# Designing a minibinder against a biofilm master regulator

The target is the master regulator for biofilm formation from Paenibacillaceae.

Target sequence: MEHFTNTEMVVREDILAKTKELAQLLTTSTEVQFYQQAERQIATNEHIQTLISAIKKKQKEIVAFEKFDNEVMVKKIEKEIEDLQDELDNIPIVREFQQSQVDINYQLQLVMSVIRDTIADKINVEAGETPPPSTCSE

Starting binder: SEEKRRRILELLERMEEARREFVRRMYALAWNPDEDEEEEGEGSLAARFRRMLREFMEALAENLIAIAELLREMEREAAQ

Folding the sequences together gives this model.
């Protein structure tokens, strides 16, 4: 490729600018900023980290008891993990962190849906055909 | 052409796959049991999230640029 036309350069530059703007909006959004702040608090919270470590340890123990076909111990440890997970999930910053993950995912799904629908419409207009429905917008 | 339309649809699917991978990694950062290795120090989790988001946004931009070029080529073909 020796040169782009003026139209090709404008479209490429516009896409790069819009994508950079979107990245800026996402990184400065309340949801992403809260996620980052909550993540830092979780990483430095000794109680939360103790709970996480206890869960990981018990998950490794389950593997050993499954190897011995000890269903009684497996179910007992599963209950202990469930109780630890419930304790972790009831900590307010952990709940807010989990909600921020849901919110970020929803924001991304909305952005991707708009992009996909816009491009699908352009394919239909230029081709005069309905695009294959292999990609869902919902 | 039909080949270009199929490529555009493939790029859209790759963008959706990238979103799903970003979301999967976001959920895994703090307490995914599938990882036995301990996470690095305190700053690494925040740095990992920012890196993951940057990588996703870069992949998005690359796919959108490729789609835009294919759309321009299809427009030129239709004008002939």
């Amino acid at each position: 490729m020796e040169h782009f036309t003026n139209t090709e350069m404008v479209v490429r530059e516009d896409i790069l600018a819009k994508t950079k703007e979107l990245a800026q909006l996402l990184t400065t959004s309340t949801e992403v900023q809260f996620y980052q702040q909550a993540e830092r608090q979780i990483a430095t919270n000794e109680h939360i980290q103790t709970l996480i470590s206890a869960i990981k340890k018990k998950q490794k123990e389950i593997v050993a008891f499954e190897k011995f076909d000890n269903e009684v111990m497996v179910k007992k440890i599963e209950k202990e993990i469930e109780d630890l997970q419930d304790e972790l999930d009831n900590i307010p910053i952990v709940r807010e962190f989990q909600q921020s993950q849901v919110d970020i995912n929803y924001q991304l799904q909305l952005v991707m849906s708009v992009i996909r629908d816009t491009i699908a419409d352009k394919i239909n207009v230029e081709a005069g055909e309905t695009p294959p429905p292999s990609t869902c917008s919902e | 052409s039909e080949e270009k339309r199929r490529r555009i649809l493939e790029l859209l699917e790759r963008m959706e796959e990238a979103r799903r991978e970003f979301v999967r990694r976001m959920y895994a950062l703090a307490w995914n049991p599938d990882e036995d290795e301990e996470e690095e120090g305190e700053g690494s989790l925040a740095a990992r999230f920012r890196r993951m988001l940057r990588e996703f946004m870069e992949a998005l931009a690359e796919n959108l640029i490729a789609i835009a070029e294919l759309l321009r080529e299809m427009e030129r073909e239709a004008a002939q």

All structures and binding outcomes here are computational predictions, and none has been measured.

## Step 1: A61V

Does A61V weaken or strengthen the binder's predicted grip on the target?

Result: Neither, so the starting design remains the incumbent, the best so far. In the binder's second helix, valine rests on target Thr19 just as alanine does. The larger side chain finds no new partner, and binder Met57 and Ile65 lose some packing.

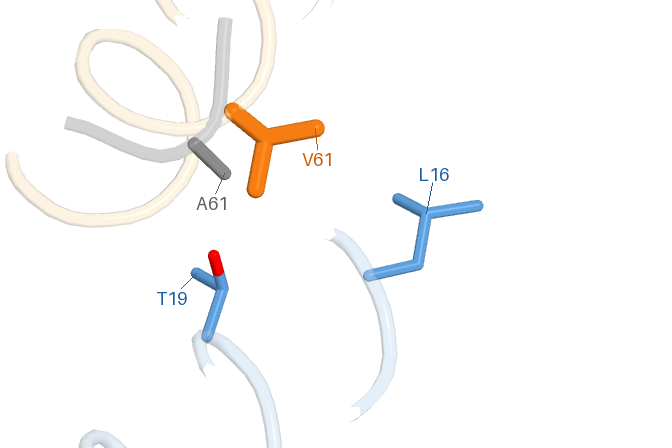
A61V beside target Leu16 and Thr19, with the old side chain gray, the new one orange and target residues blue. Only one of the repeated predictions is pictured each time, with dashes for its possible hydrogen bonds; the text follows the consensus of the predictions, so the two can differ.

## Step 2: A30P

What affinity change is expected for A30P?

Result: An increase, and this variant becomes the incumbent. Ala30, in the binder's loop, grazes target Ile52 and Phe97, while proline only brushes Lys56. Elsewhere, binder Phe49 gains target Ile104, and binder Ile65 gains target Arg12. Proline restricts the backbone, so it may help by steadying the loop between the helices.

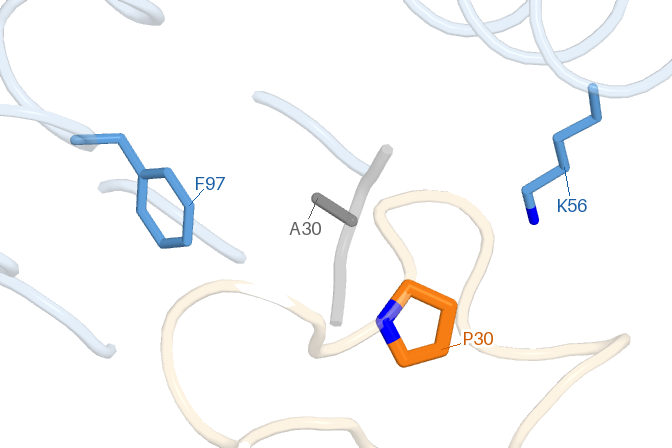
A30P with target Lys56 and Phe97.

## Step 3: D36M/R72K

Does D36M/R72K give better predicted affinity than the incumbent has?

Result: No, about equal affinity, and neither mutation is kept. Binder loop position 36 has no lasting contact as aspartate or methionine. In the second helix, Arg72 lies against target Thr7 and Glu8, and the shorter lysine loses both, suggesting that these contacts contribute little.

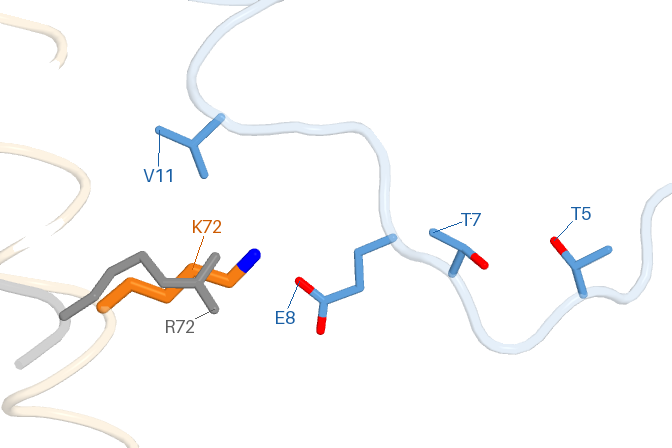
R72K with target Thr5, Thr7, Glu8 and Val11.

## Step 4: E35M/M74I

Following E35M/M74I, how does modelled binding compare with the incumbent's?

Result: It is comparable, so the incumbent stays. Neither glutamate nor methionine at binder loop position 35 engages the target consistently. Late in the second helix, isoleucine takes over methionine's contact with target Glu126, a nonpolar exchange that leaves the charge unpaired.

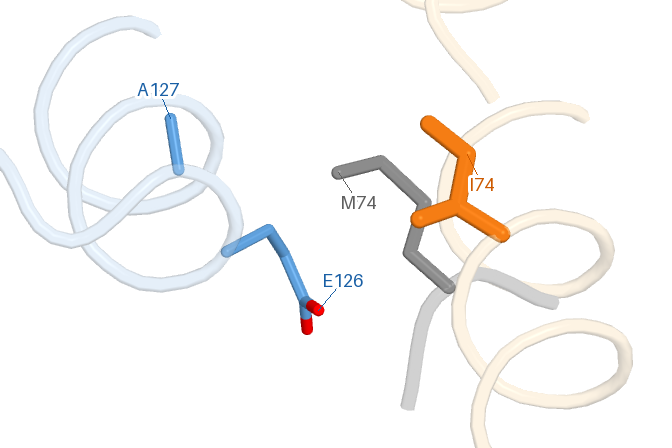
M74I with target Glu126 and Ala127.

## Step 5: E16D/L53F

Is E16D/L53F predicted to be deleterious to binding?

Result: No, it is neutral, and is set aside. In the binder's first helix, Glu16 skims target Met112 and Arg116, whereas aspartate forms a salt bridge with Arg116. In the second, phenylalanine extends Leu53's contact with target Leu26 to Ala23 and Thr27. Binder Phe49 loses target Ile104, however, which may offset these gains.

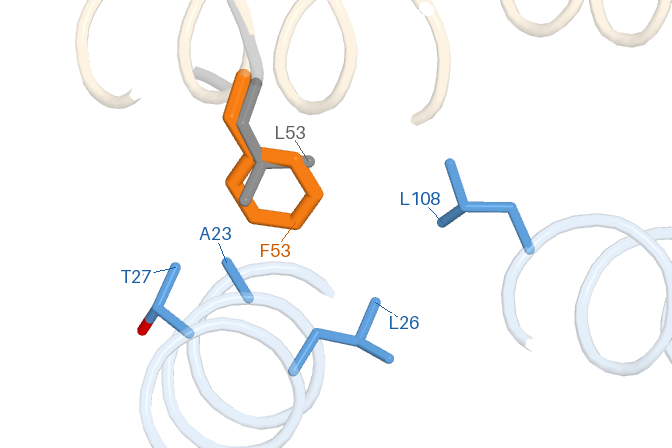
L53F with target Ala23, Leu26, Thr27 and Leu108.

## Step 6: L64N/E75R

Does L64N/E75R loosen or tighten the computed grip?

Result: It loosens it, and the pair is dropped. Binder Leu64 lightly touches target Ile15, Thr19, Ile115 and Ile119. Asparagine packs against Ile15 and hydrogen-bonds to Thr19. Binder Arg75 replaces glutamate's backbone hydrogen bond and charge repulsion at target Glu126 with a salt bridge. Both look attractive, but placing an amide in largely hydrophobic surroundings may cost more than the new bonds repay. Neither mutation is tested alone.

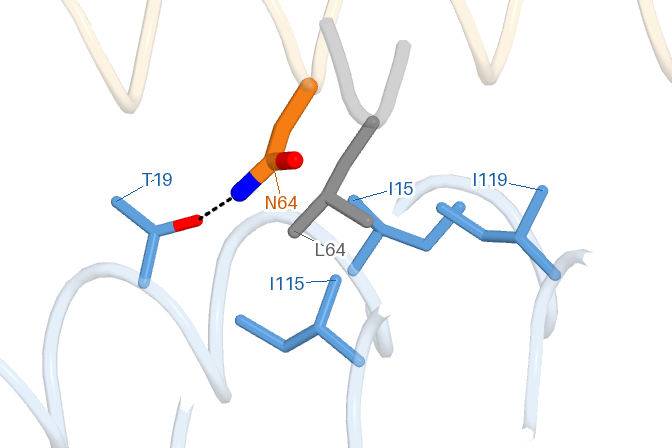
L64N with target Ile15, Thr19, Ile115 and Ile119.

## Step 7: N32L/E75M

What is the expected affinity change for N32L/E75M?

Result: None to speak of, so the incumbent holds. Binder loop residue Asn32 grazes target Lys56, and leucine gains a backbone hydrogen bond there. Binder Met75 removes the repulsion with target Glu126, but gives up the hydrogen bond and most of the contact.

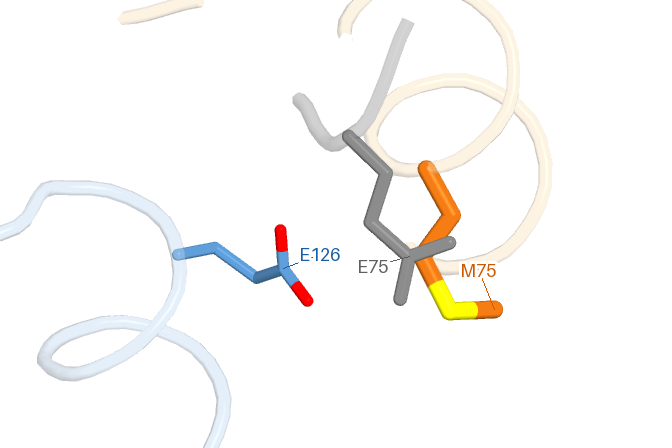
E75M with target Glu126.

## Step 8: R5I/E75D

Does R5I/E75D improve on the incumbent's predicted affinity?

Result: No, affinity is about equal, and neither mutation is retained. Early in the binder's first helix, isoleucine leans on target Ile123 as Arg5 does, so a hydrocarbon surface appears sufficient. Binder Asp75 loses glutamate's packing and hydrogen bond while remaining near the like charge of target Glu126.

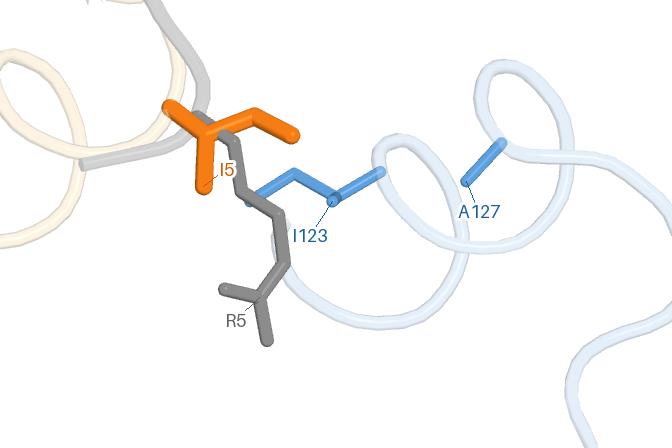
R5I with target Ile123 and Ala127.

## Step 9: L45V/E55R

After L45V/E55R, how does the binder compare with the incumbent?

Result: It is predicted to bind better, and both mutations join A30P in the new incumbent. In the second helix, valine preserves Leu45's contact with target Glu39, and position 55 has no persistent partner before or after. Binder Leu12 gains target Arg116, and binder Phe56 gains target Leu108, but both contacts also appear in step 8. The contacts therefore do not explain the improvement, and neither mutation can take sole credit.

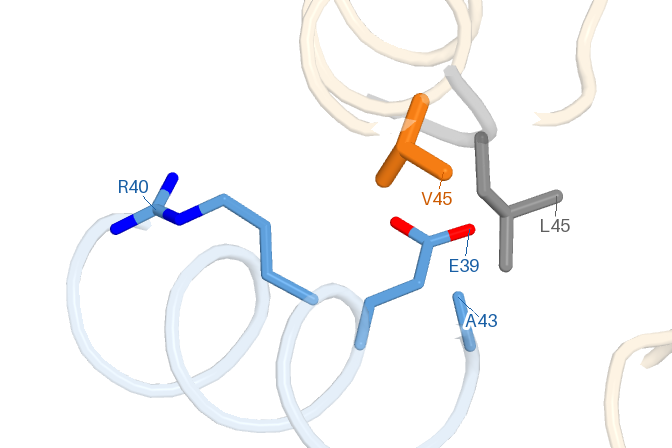
L45V with target Glu39, Arg40 and Ala43.

## Step 10: E16D/L53F

On this incumbent, is E16D/L53F expected to harm binding?

Result: No, it is neutral again, and is left out. Binder Asp16 now only brushes target Met112 and Arg116, where glutamate brushes Met112. Binder Phe53 adds target Thr27 to leucine's contacts with Ala23 and Leu26. The patch seems to accept a ring without rewarding it.

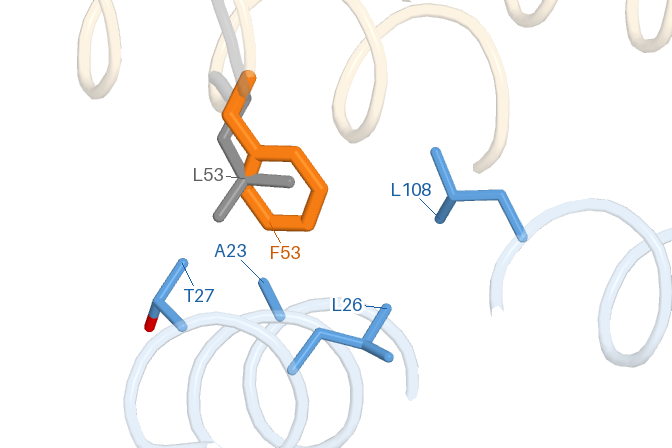
L53F with target Ala23, Leu26, Thr27 and Leu108.

## Step 11: R19H/L64V

Does R19H/L64V weaken or strengthen the modelled grip?

Result: It weakens it, so the incumbent stays. In the binder's first helix, histidine keeps Arg19's hydrogen bond to target Asn105 and its packing against Leu108, Gln109 and Met112. Binder Val64, like leucine, meets target Ile15. With the same partners retained, the cause is unclear, although both shorter side chains may fit less snugly.

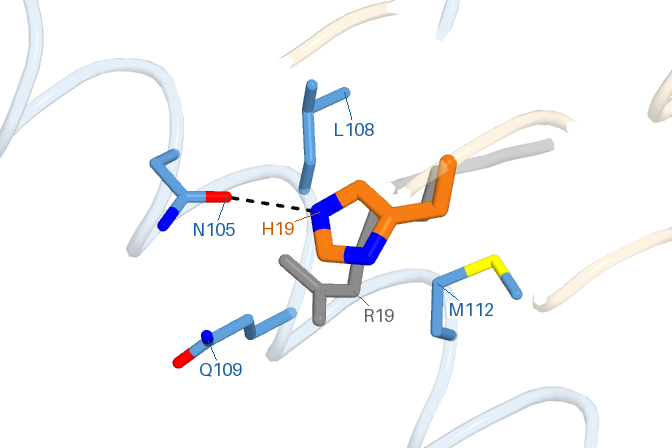
R19H with target Asn105, Leu108, Gln109 and Met112.

## Step 12: I8W/E69R

What affinity change is expected for I8W/E69R?

Result: A decrease, and the pair is discarded. Binder Ile8 touches target Ile123, while tryptophan also spreads over Arg116, Ile119 and Ala120. Binder Arg69 ends glutamate's repulsion with target Glu8 but finds no stable partner. Meanwhile, binder Leu12, Met15 and Leu53 lose contact with target Ile119, Met112 and Leu26, respectively. The bulky ring may be displacing established packing.

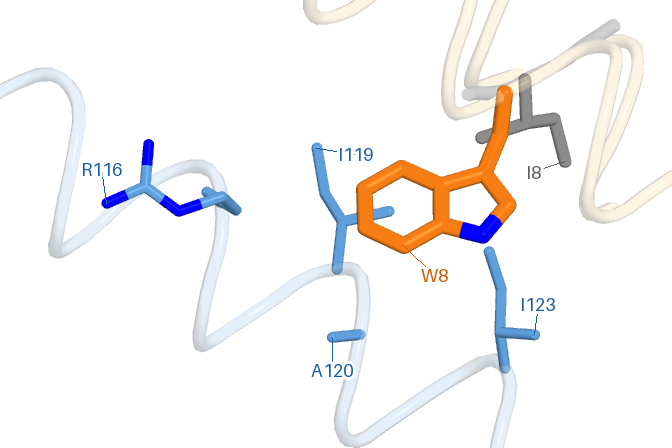
I8W with target Arg116, Ile119, Ala120 and Ile123.

## Step 13: L12K/L53A

Does L12K/L53A give better predicted affinity than the incumbent has?

Result: No, far poorer affinity, and neither mutation is kept. Binder Lys12 retains leucine's partners, target Arg116 and Ile119, but brings a positive charge beside an arginine and a hydrophobic residue. Binder Ala53 gives up target Ala23 and Leu26 and merely grazes Thr27. Misplaced charge and lost packing could both contribute.

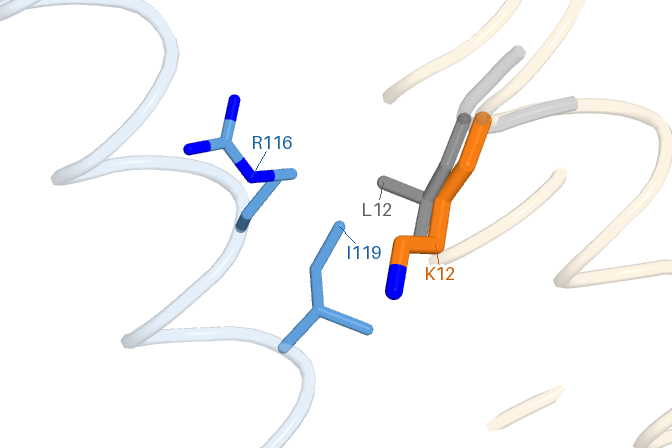
L12K with target Arg116 and Ile119.

## Step 14: R5F/F49W

Following R5F/F49W, how does computed binding compare with the incumbent's?

Result: It is comparable, so the incumbent stands. Binder Phe5 keeps arginine's contact with target Ile123 but loses its hydrogen bond to Asn124. Binder Trp49 holds phenylalanine's partners, target Val32 and Tyr35, adds Gln36, and hydrogen-bonds to Thr27. Binder Leu53 loses target Leu26, so gains and losses may cancel.

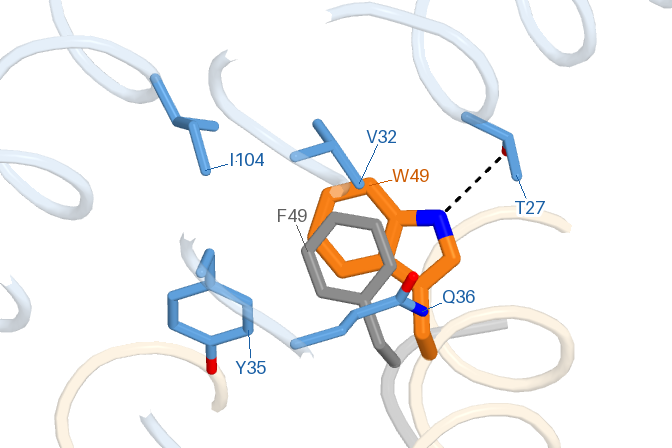
F49W with target Thr27, Val32, Tyr35, Gln36 and Ile104.

## Step 15: F22H/E69D

Is F22H/E69D predicted to be deleterious to binding?

Result: Yes, severely, and the pair is dropped. Phe22, in the binder's first helix, packs against target Leu108, which the more polar histidine scarcely reaches. Binder Phe56 loses Leu108 too. Binder Asp69, like glutamate, sits near the negative charge of target Glu8. Uncovering Leu108 is the likelier cause, though the mutations are not separated.

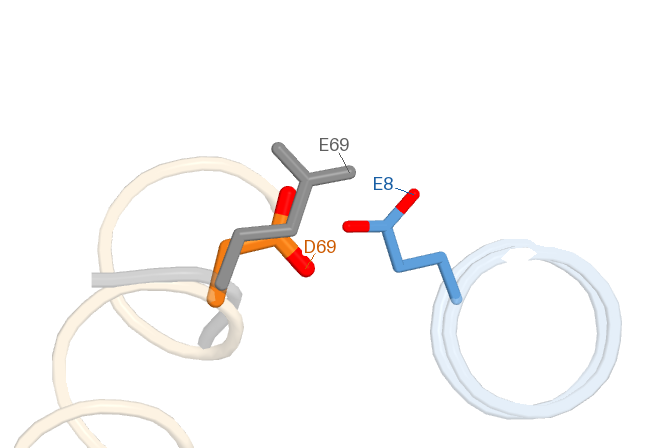
E69D with target Glu8.

## Step 16: E16Q/M57R

Does E16Q/M57R loosen or tighten the predicted grip?

Result: Neither, and the incumbent is unchanged. Binder Gln16 settles against target Met112, which glutamate only skims. Binder Met57 contacts target Leu22 and Ala23, while arginine keeps Ala23 and trades Leu22 for Thr19 and Lys20. Its long chain still supplies packing, perhaps compensating for the like charge of Lys20.

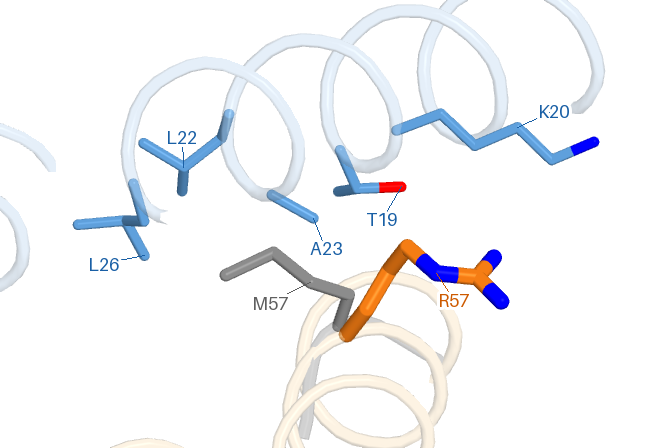
M57R with target Thr19, Lys20, Leu22, Ala23 and Leu26.

## What this target wants from a binder

The best design carries A30P/L45V/E55R. It is predicted to bind better than the start, with a confidently modelled interface.

Final binder: SEEKRRRILELLERMEEARREFVRRMYALPWNPDEDEEEEGEGSVAARFRRMLRRFMEALAENLIAIAELLREMEREAAQ

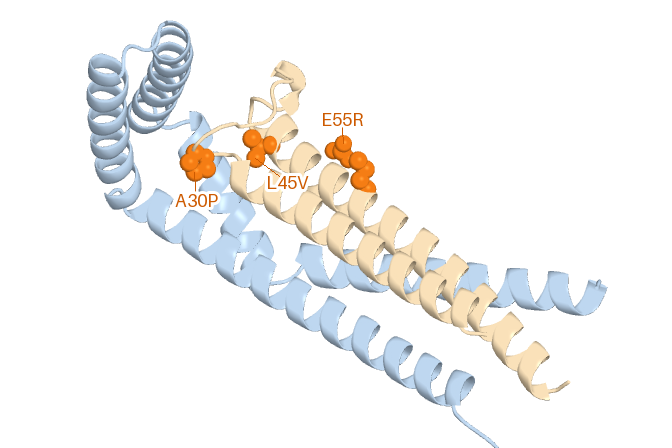
The final complex, with the target pale blue, the binder pale orange and side chains that differ from the start as orange spheres.

The predictions favor hydrophobic coverage from both binder helices. In the first, Ile8, Leu12, Met15 and Phe22 cover target Ile123, Ile119, Met112 and Leu108, while binder Arg19 hydrogen-bonds to target Asn105. In the second, positions 49 and 53 suit substantial nonpolar or aromatic side chains, facing target Val32 and Tyr35, and Ala23 and Leu26, respectively. Binder Phe56 shares target Leu108, and binder Leu64 and Ile65 cover target Ile15. Proline is favored at loop position 30, as is the combination of Val45 and Arg55.

The predictions argue against charged or polar replacements at binder positions 12, 22 and 64, shortening 19, 53 or 64, and tryptophan at 8. These cautions come from paired mutations, as does the caution over position 69, where both replacements belong to losing variants. Binder positions 5, 16, 35, 36, 72 and 74 appear tolerant. Extra contacts or a new salt bridge do not by themselves bring better predicted binding.